An arginine on a helix of a BolA-like protein from Protostomia sits at the heart of this binding site, where the starting antibody Fv meets it with a cluster of acidic side chains. Around it lies a mix of charged, polar and hydrophobic surface.

Target sequence: MQAAIENKLKSLNPAHLDIKDFSDGCGAKFDVFIVSDVFNGKPLLERHRMVNGILSEEIPSIHALTLKTWTTSQWKSSMTSC

Starting antibody: VH: QVQLQESGPGLVKPSETLSLTCTVSGFIDPYQYLHWVRQAPGKGLEWLGVIDKSGMTDYNTPFTSRLTISVDTSKNQFSLKLSSVTAADTAVYYCAREDGDGLSHWGQGTLVTVSS VL: EIVLTQSPDFQSVTPKEKVTITCRASQSVFLFLHWYQQKPDQSPKLLIKHASTLLSGIPSRFSGSGSGTDFTLTINSLEAEDAATYYCQQDLNDPHTFGQGTKLEIK

Predicted starting complex, target first:
């Protein structure tokens, strides 16, 4: 599951992609952190819609999915705040 | 199986508000999105906007001052309201569900004519 | 606004022949390009998502290719039931836009 998610999300040309697997006896659970320029100028609804569309075959088998969808600018700002 | 059905008045007077409801016969998951699309007679398709289950929306920019899309999850109903209509708003109006990327499920459409 | 220009606007074709429809975007839409079929008096039907992914239940004679700005829908061995208008759509940028359509008729 995680490898399929990671492979499909590469189509968004991520500058950074981090997938954390918290799956347990209740089913598949993932936190996805993706950084990509494709999110530039997009409200959160559209960013999540893009990711959910890419993962449409996997999502029905996922019990919980949490998304963090940043632009490259947002990511650079988080790294330079010190 | 998911089915979508548009309903509402087929005739609306100029300057009034066009109001439509989309009833969805299946459950809407948080990763699925409901869109409104219209097609003027003999013309192409025009995207109006999208809404998710939580009520978050995104509208086609020219429509942001006139268009409201809303959801009532207790009734599995989505609504479209378009204010201050003119003859240019005459079209077949579709609701469509994004089940994966792209609009995988469409209602049958309802013709709305704006005429005095 | 991203303009999608389809070619041709209209084509009359013989059954069993290969049909190619193109869609050109005014700027890159990456893979966020989808193809729809609309028959007279019917709702559009999604055929292909993300440029090349065929939806379940769609005949394998349909295929899609391309990325960025240039996309192609191909119907290998056209059948009579394929007479329809075909639209491409991008949903990368607001507003989401459709091509002007390509009408296919059977000779």

That arginine is R49. Antibody residues are marked heavy or light, and unmarked ones belong to the target. Numbering runs sequentially along each chain, without an antibody scheme. All structures and outcomes here are computed predictions, not laboratory measurements. Each design adds a mutation to the baseline, the best design so far, and is compared with it.

## Design 1: heavy Y33

Q: What happens with Y to L at heavy position 33, in CDR-H1?

A: The design scores far below the baseline and is set aside. The tyrosine rests against L45 and R49 and hydrogen-bonds to N52. With leucine, the antibody cannot be placed reliably on the target, perhaps because this side chain has neither ring nor hydroxyl.

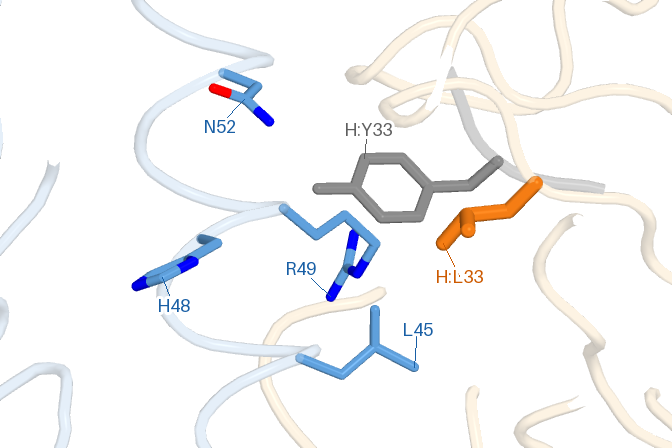
Y to L at heavy position 33, with the old side chain gray, the new one orange, and target L45, H48, R49 and N52 blue. Throughout, dashed lines are the polar contacts of just the one model drawn; some don't hold up in repeat predictions, and the text doesn't count them.

## Design 2: light L92

Q: How does L to F at light position 92, in CDR-L3, fare?

A: It is predicted to boost binding and joins the baseline. Leucine touches K42 and M50, with a backbone hydrogen bond to K42. Phenylalanine lies against V38 and M50, suggesting that the larger ring covers this hydrophobic patch better.

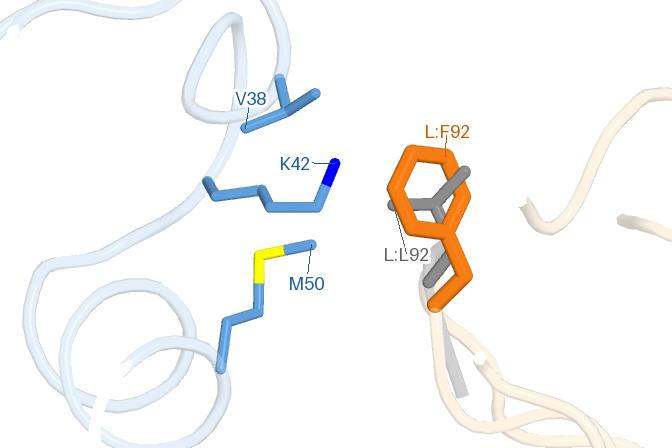
L to F at light position 92, with V38, K42 and M50.

## Design 3: light L31

Q: What about L to F at light position 31, in CDR-L1?

A: It scores about level with the baseline, so leucine stays. The ring keeps leucine's contact with I54 and reaches S11. Meanwhile, heavy Y33 loses touch with L45 and light H50 with G53, which may cancel the gain.

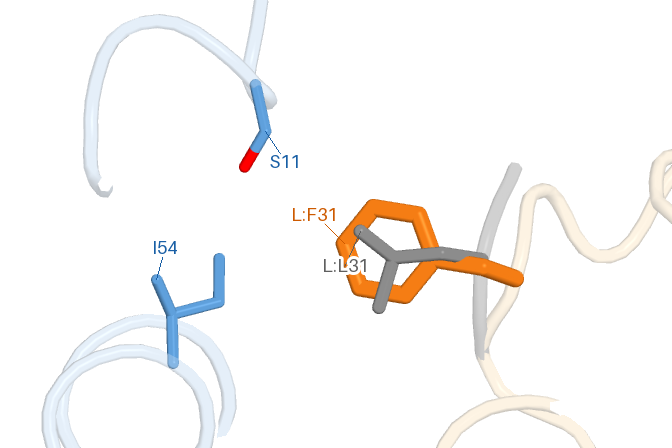
L to F at light position 31, with S11 and I54.

## Design 4: heavy Y33

Q: What does Y to D at heavy position 33 do?

A: It is predicted to diminish binding sharply, and tyrosine remains. An acid might seem a natural partner for R49, but no dependable binding arrangement emerges. Aspartate is probably too short and polar to replace a ring lying against L45 and R49.

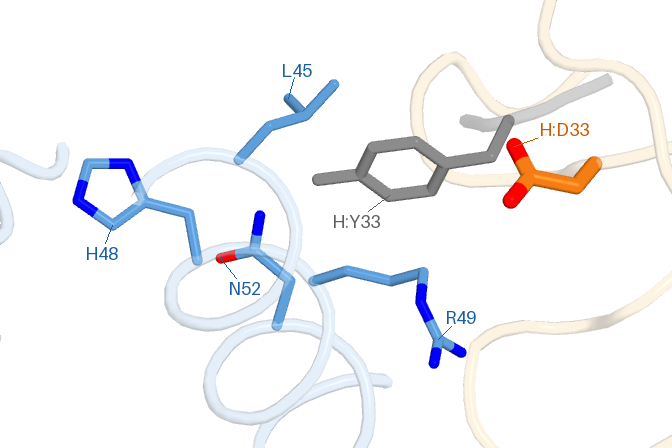
Y to D at heavy position 33, with L45, H48, R49 and N52.

## Design 5: heavy D101

Q: Where does D to G at heavy position 101, in CDR-H3, land?

A: This design scores above the baseline and replaces it. Aspartate forms a salt bridge with R49 and contacts G53, while glycine only grazes G53. Those losses do not explain the gain. Possibly, with heavy E98 and light D91 already pairing with R49, another acid costs more to bury than it returns.

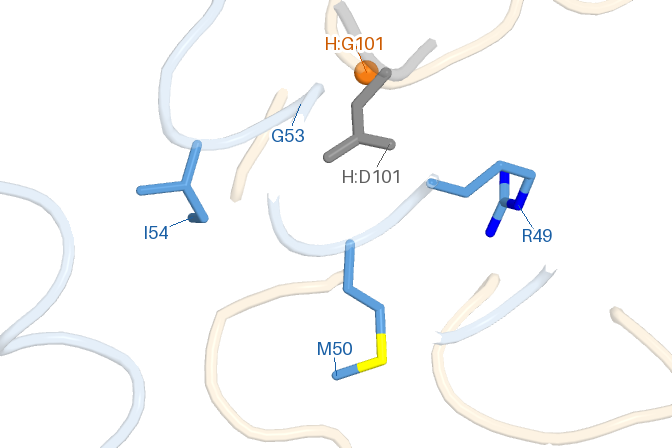
D to G at heavy position 101, with R49, M50, G53 and I54.

## Design 6: heavy Y33

Q: What follows from Y to F at heavy position 33, which removes only the hydroxyl?

A: The design scores below the baseline and is dropped. The ring still sits against L45 and R49, but the hydrogen bond to N52 is gone. The setback is smaller than with leucine or aspartate, suggesting that ring and hydroxyl each contribute.

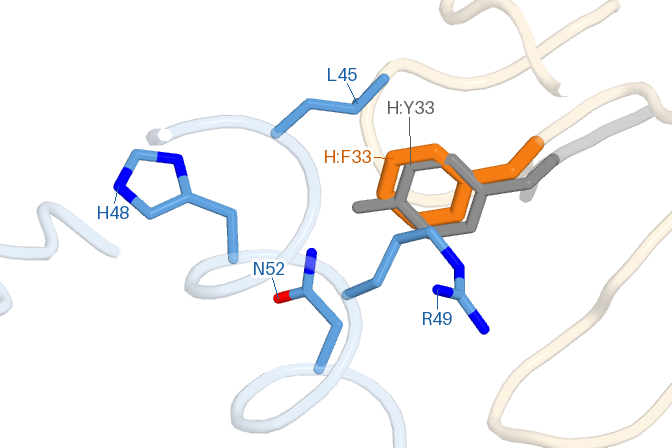
Y to F at heavy position 33, with L45, H48, R49 and N52.

## Design 7: light F32

Q: How does CDR-L1 respond to F to V at light position 32?

A: The mutation is predicted to diminish binding greatly, so phenylalanine stays. Its ring spans the hydrophobic L12, M50 and I54. Valine, apparently too short to reach them, makes no lasting target contact, and light F92 also loses a contact it has with K42 in this baseline.

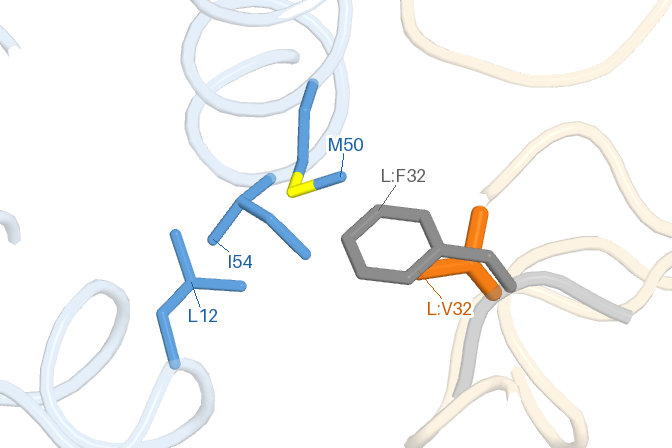
F to V at light position 32, with L12, M50 and I54.

## Design 8: light N93

Q: What is the effect of N to D at light position 93, in CDR-L3?

A: Predicted binding is essentially unchanged, and the baseline stands. A hydrogen bond to K42 becomes a salt bridge, while light L31 slips away from I54. That loss, or the cost of stripping water from a charge, may offset the new attraction.

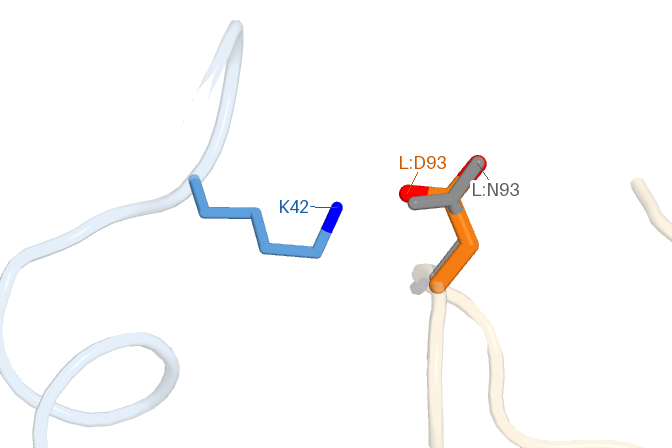
N to D at light position 93, with K42.

## Design 9: light F92

Q: And the same acid next door, with F to D at light position 92?

A: It scores below the baseline and is not kept. Aspartate gains a salt bridge and a backbone hydrogen bond to K42, but gives up the ring's packing against V38, K42 and M50. Light N93 also loses its hydrogen bond to K42. Hydrophobic coverage seems worth more here than charge pairing.

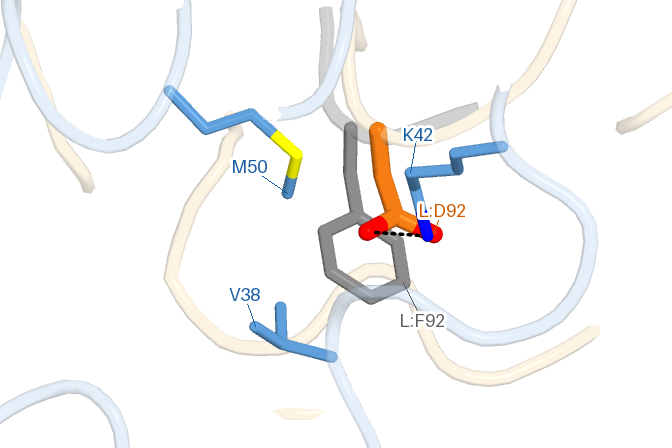
F to D at light position 92, with V38, K42 and M50.

## Design 10: light H96

Q: What comes of H to W at light position 96, also in CDR-L3?

A: The result scores far below the baseline, leaving histidine in place. Histidine hydrogen-bonds to E46, whereas tryptophan leans on R49 instead. The lost bond likely matters, and the bulkier ring may also crowd the arginine's partners.

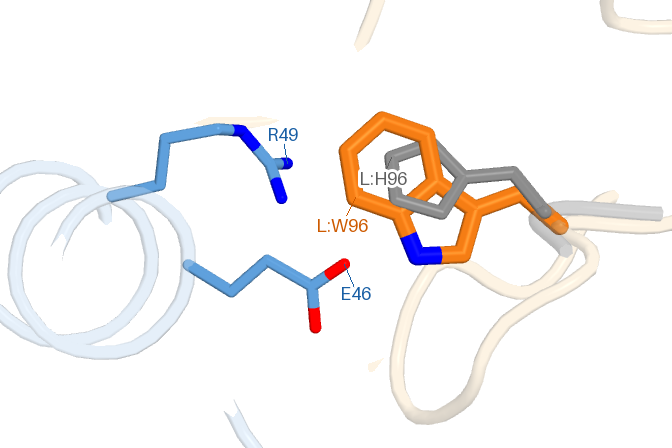
H to W at light position 96, with E46 and R49.

## Design 11: heavy E98

Q: How does E to Q at heavy position 98, in CDR-H3, compare?

A: It is predicted to diminish binding steeply, so glutamate is retained. Glutamate lies along R49 and forms a salt bridge with it, while the similarly sized but neutral glutamine merely brushes it. E46 also loses its contact with heavy D58 and its hydrogen bond to light H96. The charge appears to anchor this whole polar cluster.

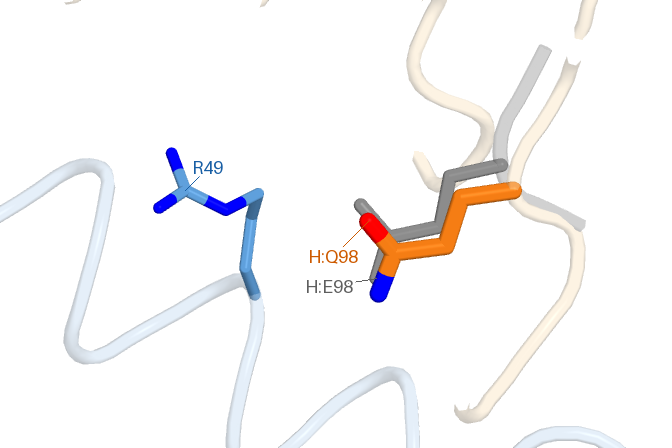
E to Q at heavy position 98, with R49.

## Design 12: heavy Y33

Q: What happens with Y to Q at heavy position 33?

A: The design scores far below the baseline and is discarded. No trustworthy pose is found, so its contacts cannot be read. Glutamine can form hydrogen bonds, but presumably lacks the broad, rigid face that tyrosine offers L45 and R49.

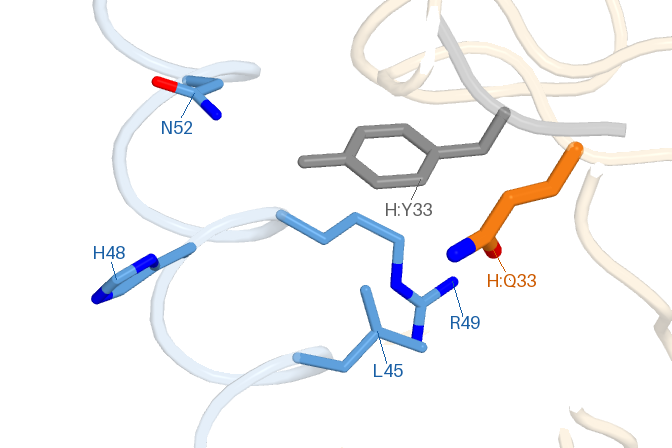
Y to Q at heavy position 33, with L45, H48, R49 and N52.

## Design 13: heavy D29

Q: What does D to S at heavy position 29, in CDR-H1, do?

A: It is predicted to boost binding and is carried forward. Neither residue holds a steady contact with the target, and nearby heavy Y31 loses its contact with N52, so the contacts do not explain the result. A change in loop shape or reduced negative charge could be responsible.

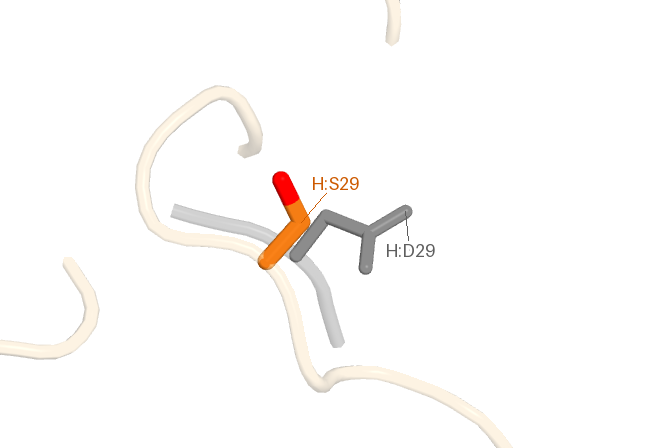
D to S at heavy position 29, with no target residue near enough to draw.

## Design 14: light F32

Q: How does a larger ring fare, with F to W at light position 32?

A: It scores below the baseline, which keeps phenylalanine. Tryptophan still meets L12, M50 and I54, but light D91 no longer nestles against R49. Together with the larger setback from valine, this suggests a spot that needs filling but has little spare room.

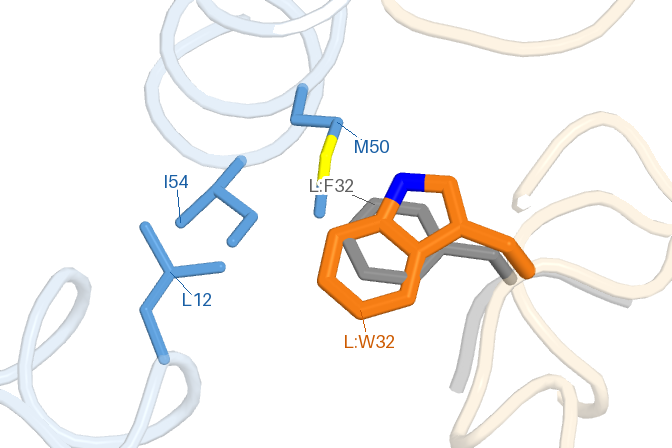
F to W at light position 32, with L12, M50 and I54.

## Design 15: heavy Y33

Q: What does Y to Q at heavy position 33 do now that the baseline carries heavy S29?

A: Again it scores far below the baseline, and tyrosine stays. This time glutamine is seen against R49, without tyrosine's L45 contact or N52 hydrogen bond, and heavy D58 loses touch with E46. New contacts (heavy Y31 with N52, light L31 with S11, light H50 with I54) apparently cannot compensate.

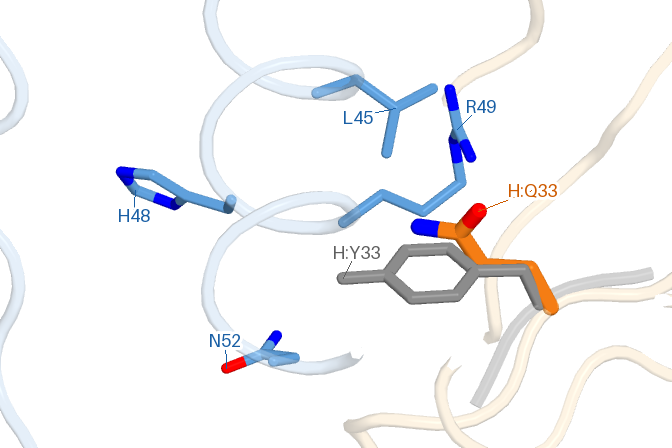
Y to Q at heavy position 33, with L45, H48, R49 and N52.

## What this target wants

The best overall is design 13, which combines L to F at light position 92, D to G at heavy position 101 and D to S at heavy position 29. It scores far above the starting antibody, and its interface is predicted with confidence.

Final antibody: VH: QVQLQESGPGLVKPSETLSLTCTVSGFISPYQYLHWVRQAPGKGLEWLGVIDKSGMTDYNTPFTSRLTISVDTSKNQFSLKLSSVTAADTAVYYCAREDGGGLSHWGQGTLVTVSS VL: EIVLTQSPDFQSVTPKEKVTITCRASQSVFLFLHWYQQKPDQSPKLLIKHASTLLSGIPSRFSGSGSGTDFTLTINSLEAEDAATYYCQQDFNDPHTFGQGTKLEIK

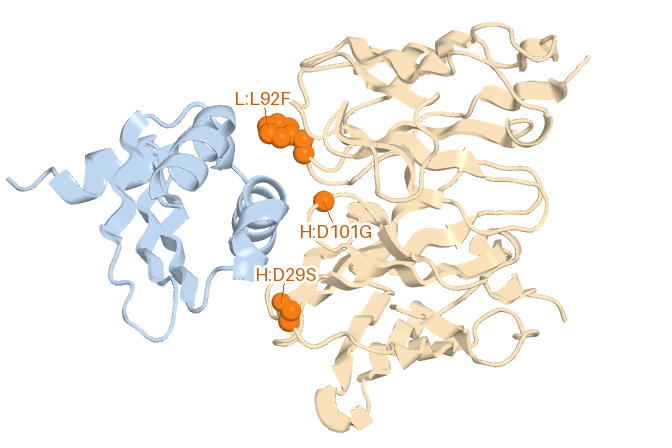
The final complex, with the target pale blue, the antibody pale orange, and side chains that differ from the start as orange spheres.

Around R49, the predictions favor precisely placed acids. Heavy E98 and light D91 form the salt bridges, though only the former is tested by mutation. Heavy position 33 calls for tyrosine, with its ring against L45 and R49 and its hydrogen bond to N52. Light position 96 suits histidine, which hydrogen-bonds to both E46 and R49 in the final model.

On the hydrophobic surface, the predictions favor phenylalanine at light position 32, over L12, M50 and I54, and at light position 92, over V38 and M50.

They argue against replacing heavy Y33, neutralizing heavy E98, shrinking light F32, or putting tryptophan at light position 32 or 96. Nor do they reward every salt bridge: aspartate makes little difference at light position 93, and scores below phenylalanine at light position 92 and below glycine at heavy position 101.